Interviewer: The binder covers a helical patch and neighboring strands and loops on a bacterial ADP-ribosylglycohydrolase. The target sequence is: MSHVCPICAVVLEPMPRYPRYVCENCATRAVTAEGRPLVFGNEGLSGGFIAQYADTGEPYDSHACWIDGIPCHADEHRFGGIVIEVLA

The starting nanobody, numbered sequentially rather than by an antibody scheme, is: QVQLQESGGGLVQAGGSLRLSCAASGGTISDYTMGWFRQAPGKEREFVAASNRNGGITYYADSVRGRFTISRDNAKNTVYLEMNSLKPEDTAVYYCAASDWEVGIVRNDRLYDFWGQGTQVTVSS

In silico complex, binder last:
């Protein structure tokens, strides 16, 4: 079965652990509630979650983000990297 | 560690065009957000353009939007900046930069870890 990005409807490979995940391009457009751009990454060699404001590099101490006004949650993928899901 | 080398700078008349190249080695550009910055004499380095890892999202500074295009050629491991309708205020040293953030378009130079040496672009009136 295929999965579609819940934001833009592009066809994606299903990930049963992350049933509401968004595509890479939609994830790139994630912003704060105030519309400021964000970057996400892993904290170190062992993983972890880190977010910062993309315009200033200041820490963003939250997993919450918005894509086209749709509330989402960003987190570390189980096997590394970042996954963003639309909130149920 | 990825190493970056810019080329393609030079002297051009206003209204003209140039294409800058940023060749990467020691790493694969598809693993990075790639960006272009520029620094004019006596000014702070400023953001010009960036492309997310897969090239599907691009972002431009307002001063260059509609005139400049960032692109990638993964087979050549190279990022380009095509500059059209050049103006004297585009005169600067142009830098290619790479960031390994997983998601997002990095717009602040402090978030880029890998930098080229720069290439001079001079636009005469």

How do they meet?

Designer: The binder's CDR2 sits against the target's helical Glu24, Asn25 and Thr28. CDR3 pairs backbone to backbone with the target's strand residue Phe40 and reaches its loop from Ala54 to Gly57. All structures and outcomes here are computed, and none is confirmed by experiment.

Interviewer: Should W101L be avoided?

Designer: Yes, predicted binding drops sharply. Trp101 in CDR3 lies across the target's Val39, Phe40, Gly41, Ile50 and Gln52, and with leucine no reliable pose emerges. Leucine is hydrophobic too, but probably too small to cover that stretch of strand.

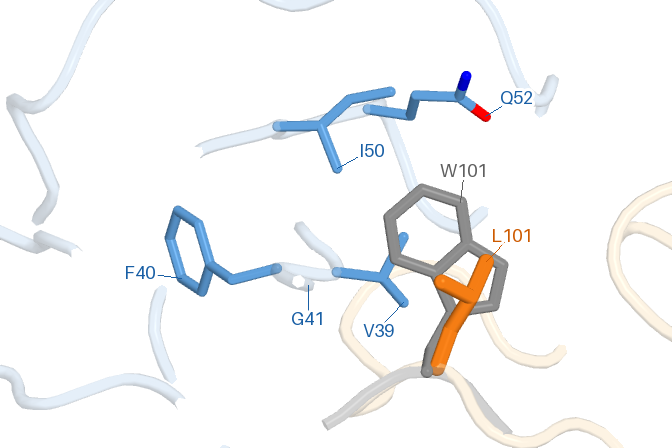
W101L is laid onto the incumbent's pose near target Val39, Phe40 and Ile50, with the old side chain gray, the new one orange and target residues blue. Dashes in these pictures mark polar contacts in a single prediction; the text goes by what most predictions agree on, which may be fewer bonds.

Interviewer: Would R53Y be a stronger or a weaker candidate for binding?

Designer: Much weaker, the prediction suggests. Arg53 in CDR2 only grazes the target's Glu24, yet the mutant has no dependable pose. Losing a positive charge near that acid may matter, though so faint a contact hardly explains the drop.

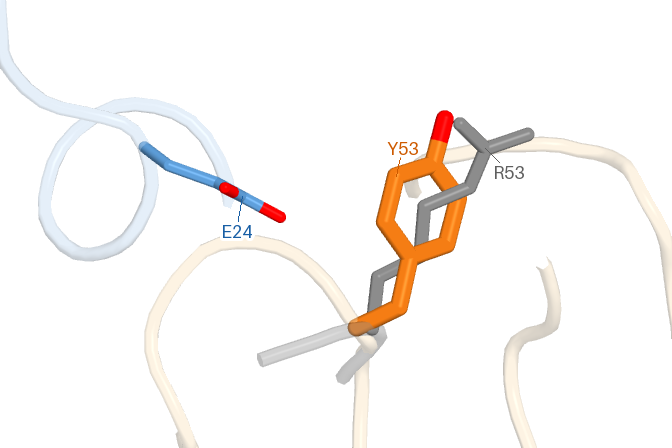
R53Y is laid onto the incumbent's pose beside target Glu24.

Interviewer: Would R107P bind more weakly than the incumbent, or more strongly?

Designer: Far more weakly, the model expects. Arg107 in CDR3 rests on the target's Pro37 and forms a backbone hydrogen bond with Ala54. The mutant's placement is uncertain. Proline removes the long side chain and restricts the backbone, and either could unsettle this contact.

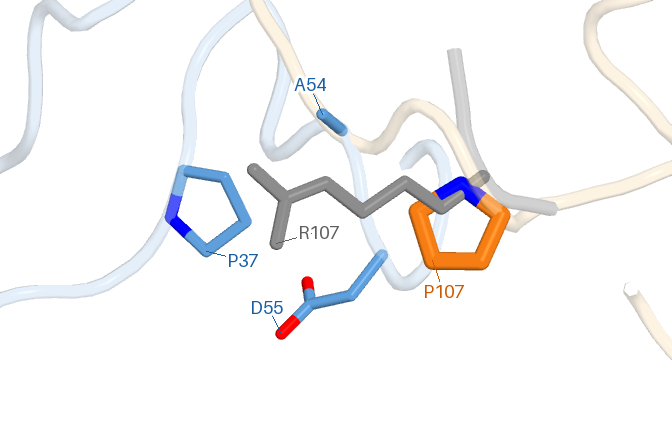
R107P is laid onto the incumbent's pose near target Pro37, Ala54 and Asp55.

Interviewer: Should N52I+R53K+G104Y be avoided?

Designer: Yes, computed binding falls steeply, leaving no trustworthy pose. Isoleucine cannot make Asn52's side-chain hydrogen bonds to the target's Asn25 and Thr28. Lysine keeps the charge at 53, while tyrosine adds bulk where Gly104 skims the target's Thr28, Leu38 and Val39. The blame can't be divided.

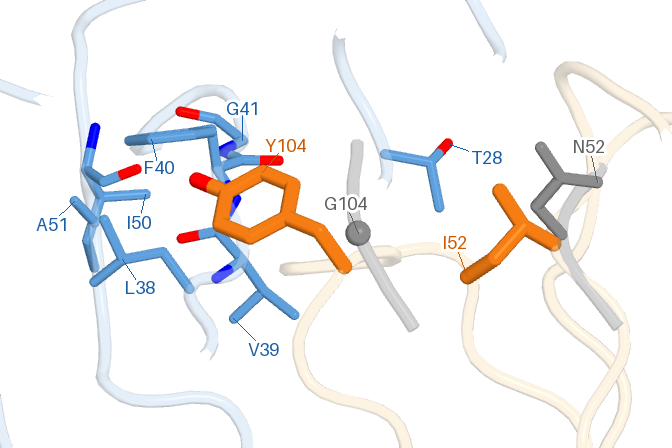
G104Y and N52I are laid onto the incumbent's pose near target Thr28, Leu38, Val39 and Phe40.

Interviewer: Is R107Y a stronger or a weaker candidate?

Designer: Much weaker, as modelled, with no settled pose. Unlike proline, tyrosine leaves the backbone free to bond with the target's Ala54. So arginine's side chain, beside the target's Pro37, may itself matter through its flexibility or charge.

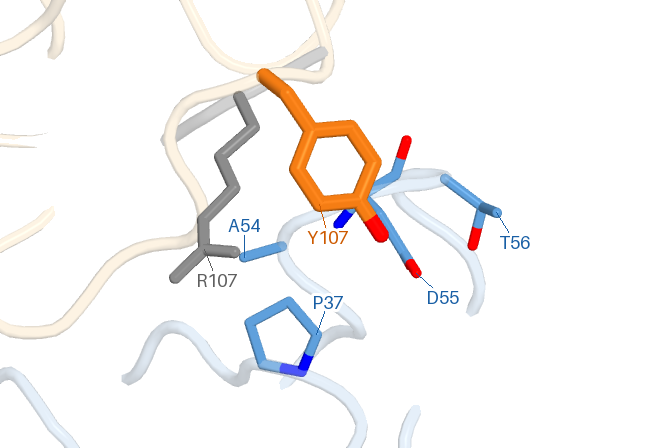
R107Y is laid onto the incumbent's pose near target Pro37, Ala54 and Asp55.

Interviewer: Would N52S+R53H+E102I bind more weakly or more strongly than the incumbent?

Designer: Far more weakly, by prediction. Serine shortens Asn52's reach toward the target helix, and histidine largely removes the charge at 53. Isoleucine replaces Glu102, which pairs with the backbone of target Phe40 and touches Gly41, Gly81 and Ile82. Without a credible pose, I can't single out a cause.

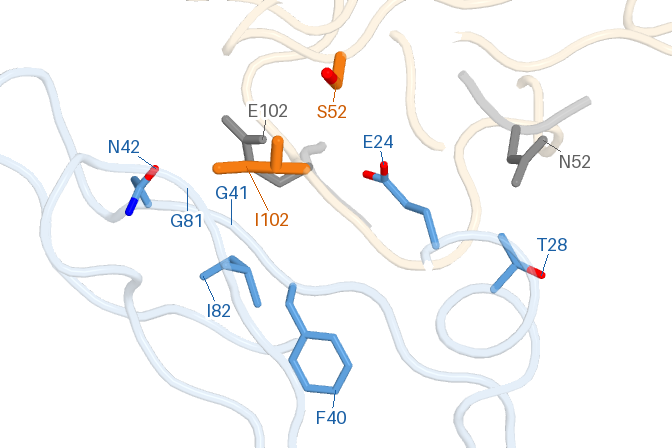
E102I and N52S are shown near target Thr28, Phe40, Gly81 and Ile82.

Interviewer: Should N52Y be avoided?

Designer: Yes, expected binding drops heavily, and the model finds no convincing placement. Asn52's compact amide bonds with the target's Asn25 and Thr28, and a large ring probably cannot fit the same way.

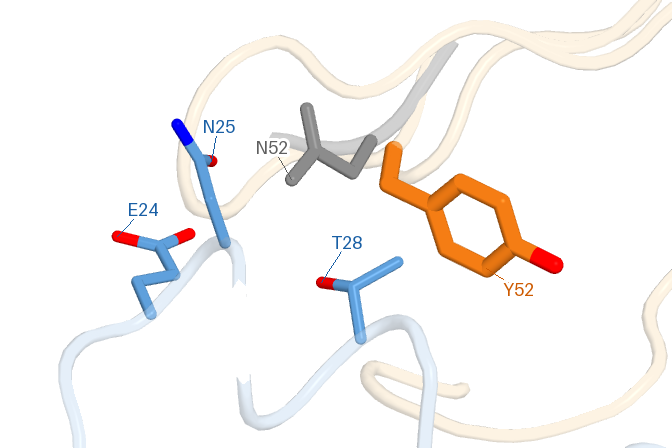
N52Y is laid onto the incumbent's pose near target Glu24, Asn25 and Thr28.

Interviewer: Would N108T be a stronger or a weaker candidate?

Designer: Much stronger in the prediction, and it becomes the incumbent. Like Asn108, threonine at this CDR3 position makes a backbone bond with the target's Ala54 and lies against Asp55 and Thr56. It actually loses a hydrogen bond to Asp55's backbone, so the contacts don't explain the gain. Perhaps its branched side chain steadies the loop.

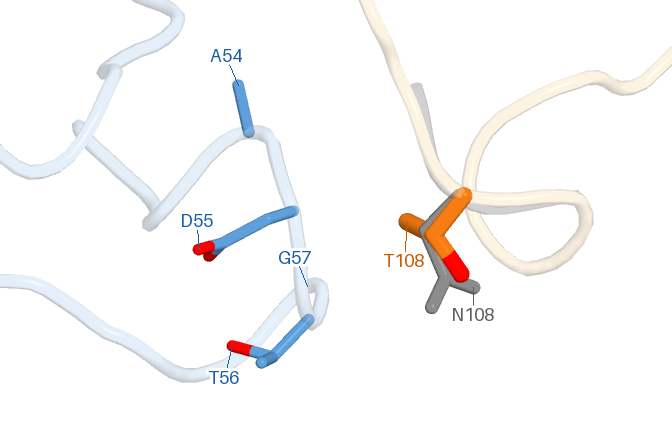
N108T is shown beside target Ala54, Asp55 and Thr56.

Interviewer: Would I57V+E102L+V106P bind more weakly than this incumbent, or more strongly?

Designer: More strongly, the model expects, so all three replacements carry forward. Val57 in CDR2 stays on the target's Asn25 and Thr28 but loses Arg29. Leu102 keeps glutamate's contacts, plausibly suiting the nonpolar surface at target Gly81 and Ile82 better. Pro106 settles onto the target's Val39, which valine only brushed. The binder's Arg53 also gains a salt bridge to target Glu24, while its Asn54 stops leaning on that residue. No replacement can take the credit alone.

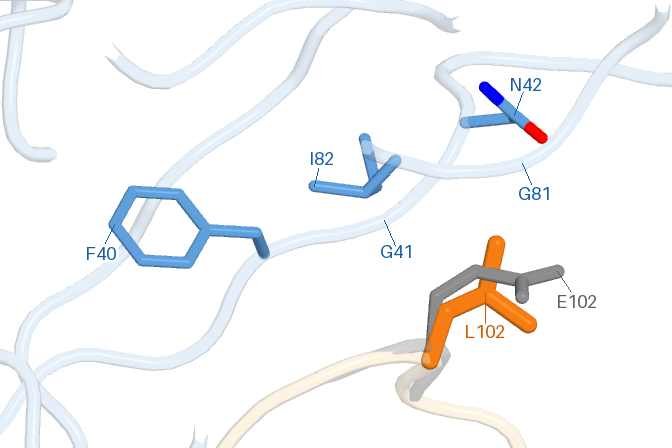
E102L is shown near target Phe40, Gly41, Gly81 and Ile82.

Interviewer: Should L102E+G104D+R107V be avoided?

Designer: Yes, predicted binding falls sharply, with no reliable pose. The mutant returns an acid to 102, puts another near the target's hydrophobic Leu38 and Val39, and removes the arginine beside target Pro37. Burying charge could be costly, but these effects aren't separated.

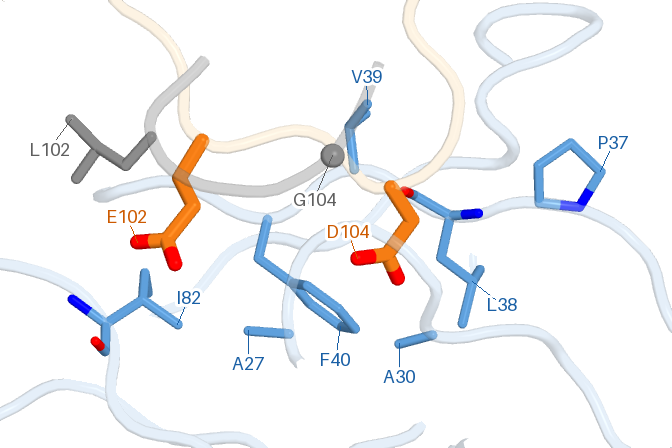
L102E and G104D are laid onto the incumbent's pose near target Leu38, Val39, Phe40 and Ile82.

Interviewer: Is N52S+N54E+R110G a stronger or a weaker candidate?

Designer: Neither; it is predicted to be about equivalent, and the incumbent stays. Ser52 gives up the hydrogen bonds to the target's Asn25 and Thr28. Glu54 loses a bond to Asn25 and sits against the like-charged target Glu24, whose salt bridge with the binder's Arg53 disappears. Gly110 drops only a faint touch on target Thr56. The contacts don't explain the tie, but evidently those polar bonds aren't always required.

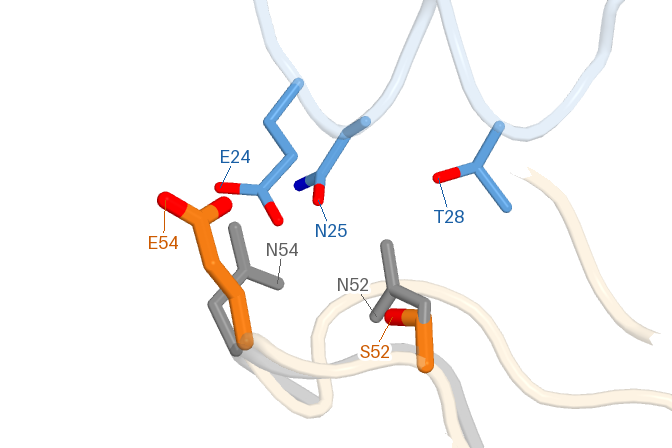
N52S and N54E are shown near target Glu24, Asn25 and Thr28.

Interviewer: Would N52R+V103T+T108N bind more weakly or more strongly than the incumbent?

Designer: Far more weakly, as computed. Arg52 forms a salt bridge with the target's Glu24, but Arg53 loses its own, and the binder's bonds to target Asn25 go. The more polar Thr103 keeps valine's contacts with target Ala27 and Phe40 but loses Ile82. Restoring Asn108 undoes an earlier large gain, so it probably contributes.

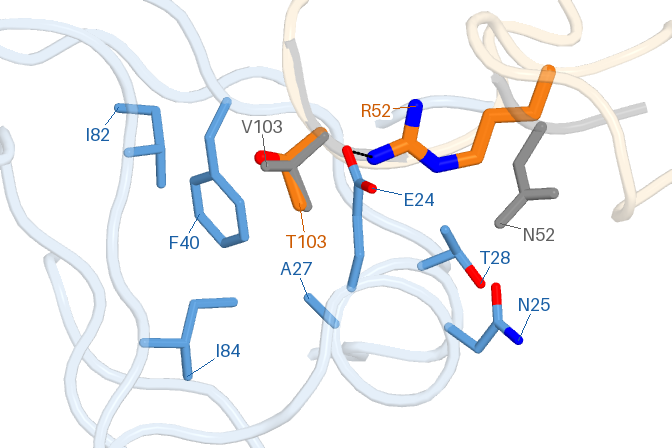
V103T and N52R are shown near target Glu24, Thr28, Phe40 and Ile82.

Interviewer: Should G104D+P106A+L111A be avoided?

Designer: Yes, modelled binding drops steeply and the pose becomes uncertain. The alanines trim Pro106, which rests on the target's Val39, and Leu111, which covers target Ala54 and Gly57. Aspartate again replaces Gly104. Lost packing and crowding at the glycine are both plausible causes.

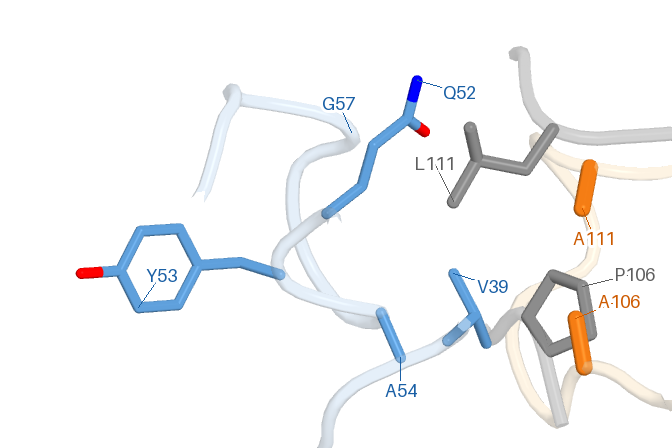
L111A and P106A are shown near target Val39, Ala54 and Gly57.

Interviewer: Would N54D+L102I+R107F be a stronger or a weaker candidate?

Designer: Weaker, the prediction says. Asp54 loses the hydrogen bond to the target's Asn25 and brings negative charge near Glu24. Ile102 keeps leucine's contacts and adds target Asn42, while Phe107 keeps arginine's and adds target Asp55. Touching more residues doesn't ensure a better design, and the cause stays unresolved.

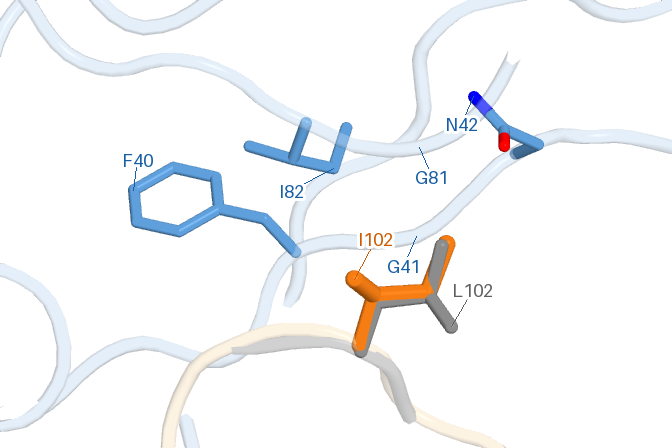
L102I is shown near target Phe40, Asn42, Gly81 and Ile82.

Interviewer: Would N54Y+V57I+I105W bind more weakly than the incumbent, or more strongly?

Designer: Much more weakly, the model expects. Tyr54 trades the bond to the target's Asn25 for contact with Glu24, and Ile57 shifts from target Thr28 toward Glu24. Trp105 lies on Thr28, as isoleucine did. The binder's Asn52 swaps its usual bonds for one to Glu24, suggesting that the added bulk displaces CDR2 along the helix.

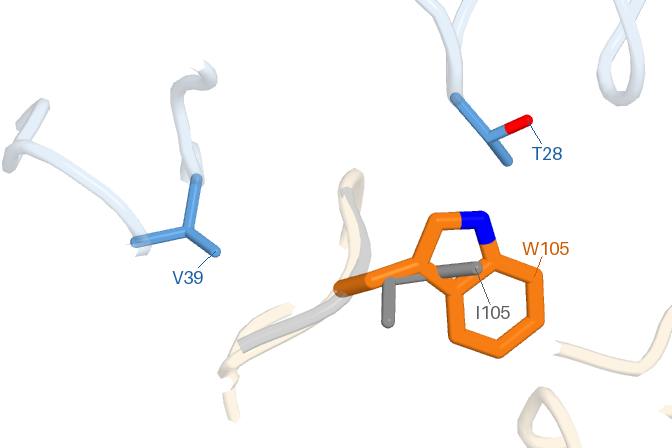
I105W is shown near target Thr28 and Val39.

Interviewer: Should G56F+W101H+R107I be avoided?

Designer: Yes, predicted binding drops. Phe56 in CDR2 leans on the target's Asn25, which glycine hardly reached. Ile107 keeps the backbone bond to target Ala54 but trades Pro37 for Asp55. His101 retains target Val39 and hydrogen-bonds to Gln52, yet loses Phe40, Gly41 and Ile50. That fits a need for a broad ring, although this mutant doesn't isolate it.

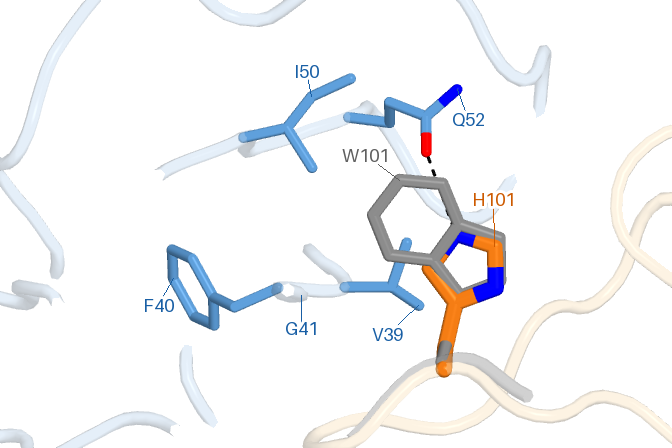
W101H is shown near target Val39, Phe40, Ile50 and Gln52.

Interviewer: Is R53K+N54D+L111F a stronger or a weaker candidate?

Designer: Much weaker, as modelled. Lys53 loses the salt bridge to the target's Glu24, and Asp54 the bond to Asn25. Phe111 spreads onto target Val39 and Gln52, while the binder's Trp101 loses Val39, Phe40 and Ile50. The two rings may be competing for space.

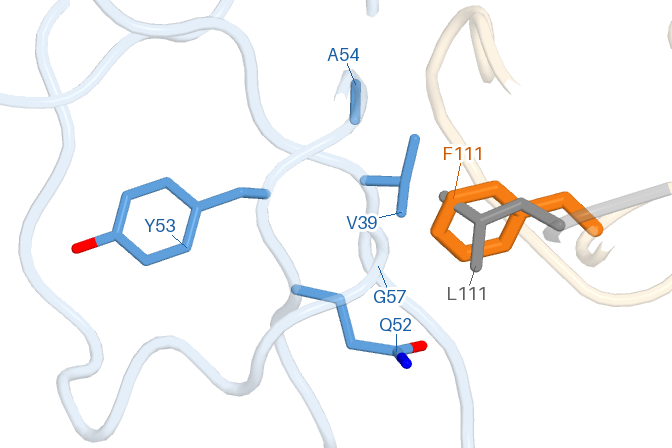
L111F is shown near target Val39, Gln52, Ala54 and Gly57.

Interviewer: Which design comes out best overall?

Designer: The one carrying I57V+E102L+V106P+N108T, which has a confidently modelled interface and is predicted to bind far better than the start. Its sequence is: QVQLQESGGGLVQAGGSLRLSCAASGGTISDYTMGWFRQAPGKEREFVAASNRNGGVTYYADSVRGRFTISRDNAKNTVYLEMNSLKPEDTAVYYCAASDWLVGIPRTDRLYDFWGQGTQVTVSS

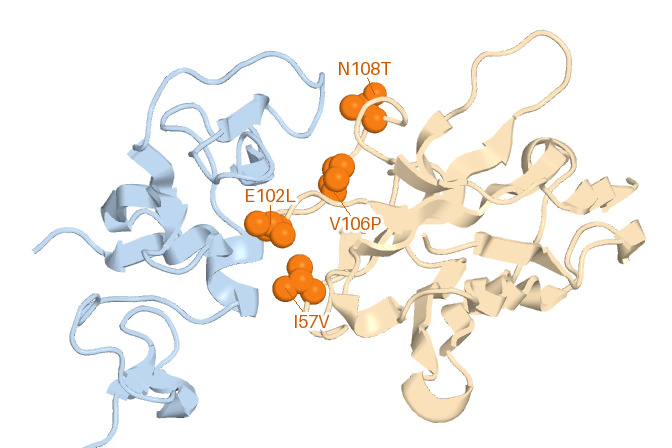
The final complex shows the target in pale blue and the binder in pale orange, with side chains that differ from the start as orange spheres.

Interviewer: What does this target want from a binder?

Designer: On the target's strands, the predictions favor a broad aromatic Trp101 and hydrophobic Leu102 and Val103, whose backbones pair with target Phe40. Pro106 rests on target Val39. Along the target's loops, they favor Arg107, a medium-sized Leu111 and threonine at 108, the one replacement that gives a large predicted gain alone. At the helix, they favor a small polar residue at 52, Arg53 facing target Glu24, and compact Asn54 and Val57.

They argue against shrinking Trp101, putting tyrosine at 52, 53 or 107, or putting proline at 107. More tentatively, since the evidence comes from combined replacements, they favor leaving Gly104 alone and avoiding bulk that crowds CDR2 or Trp101.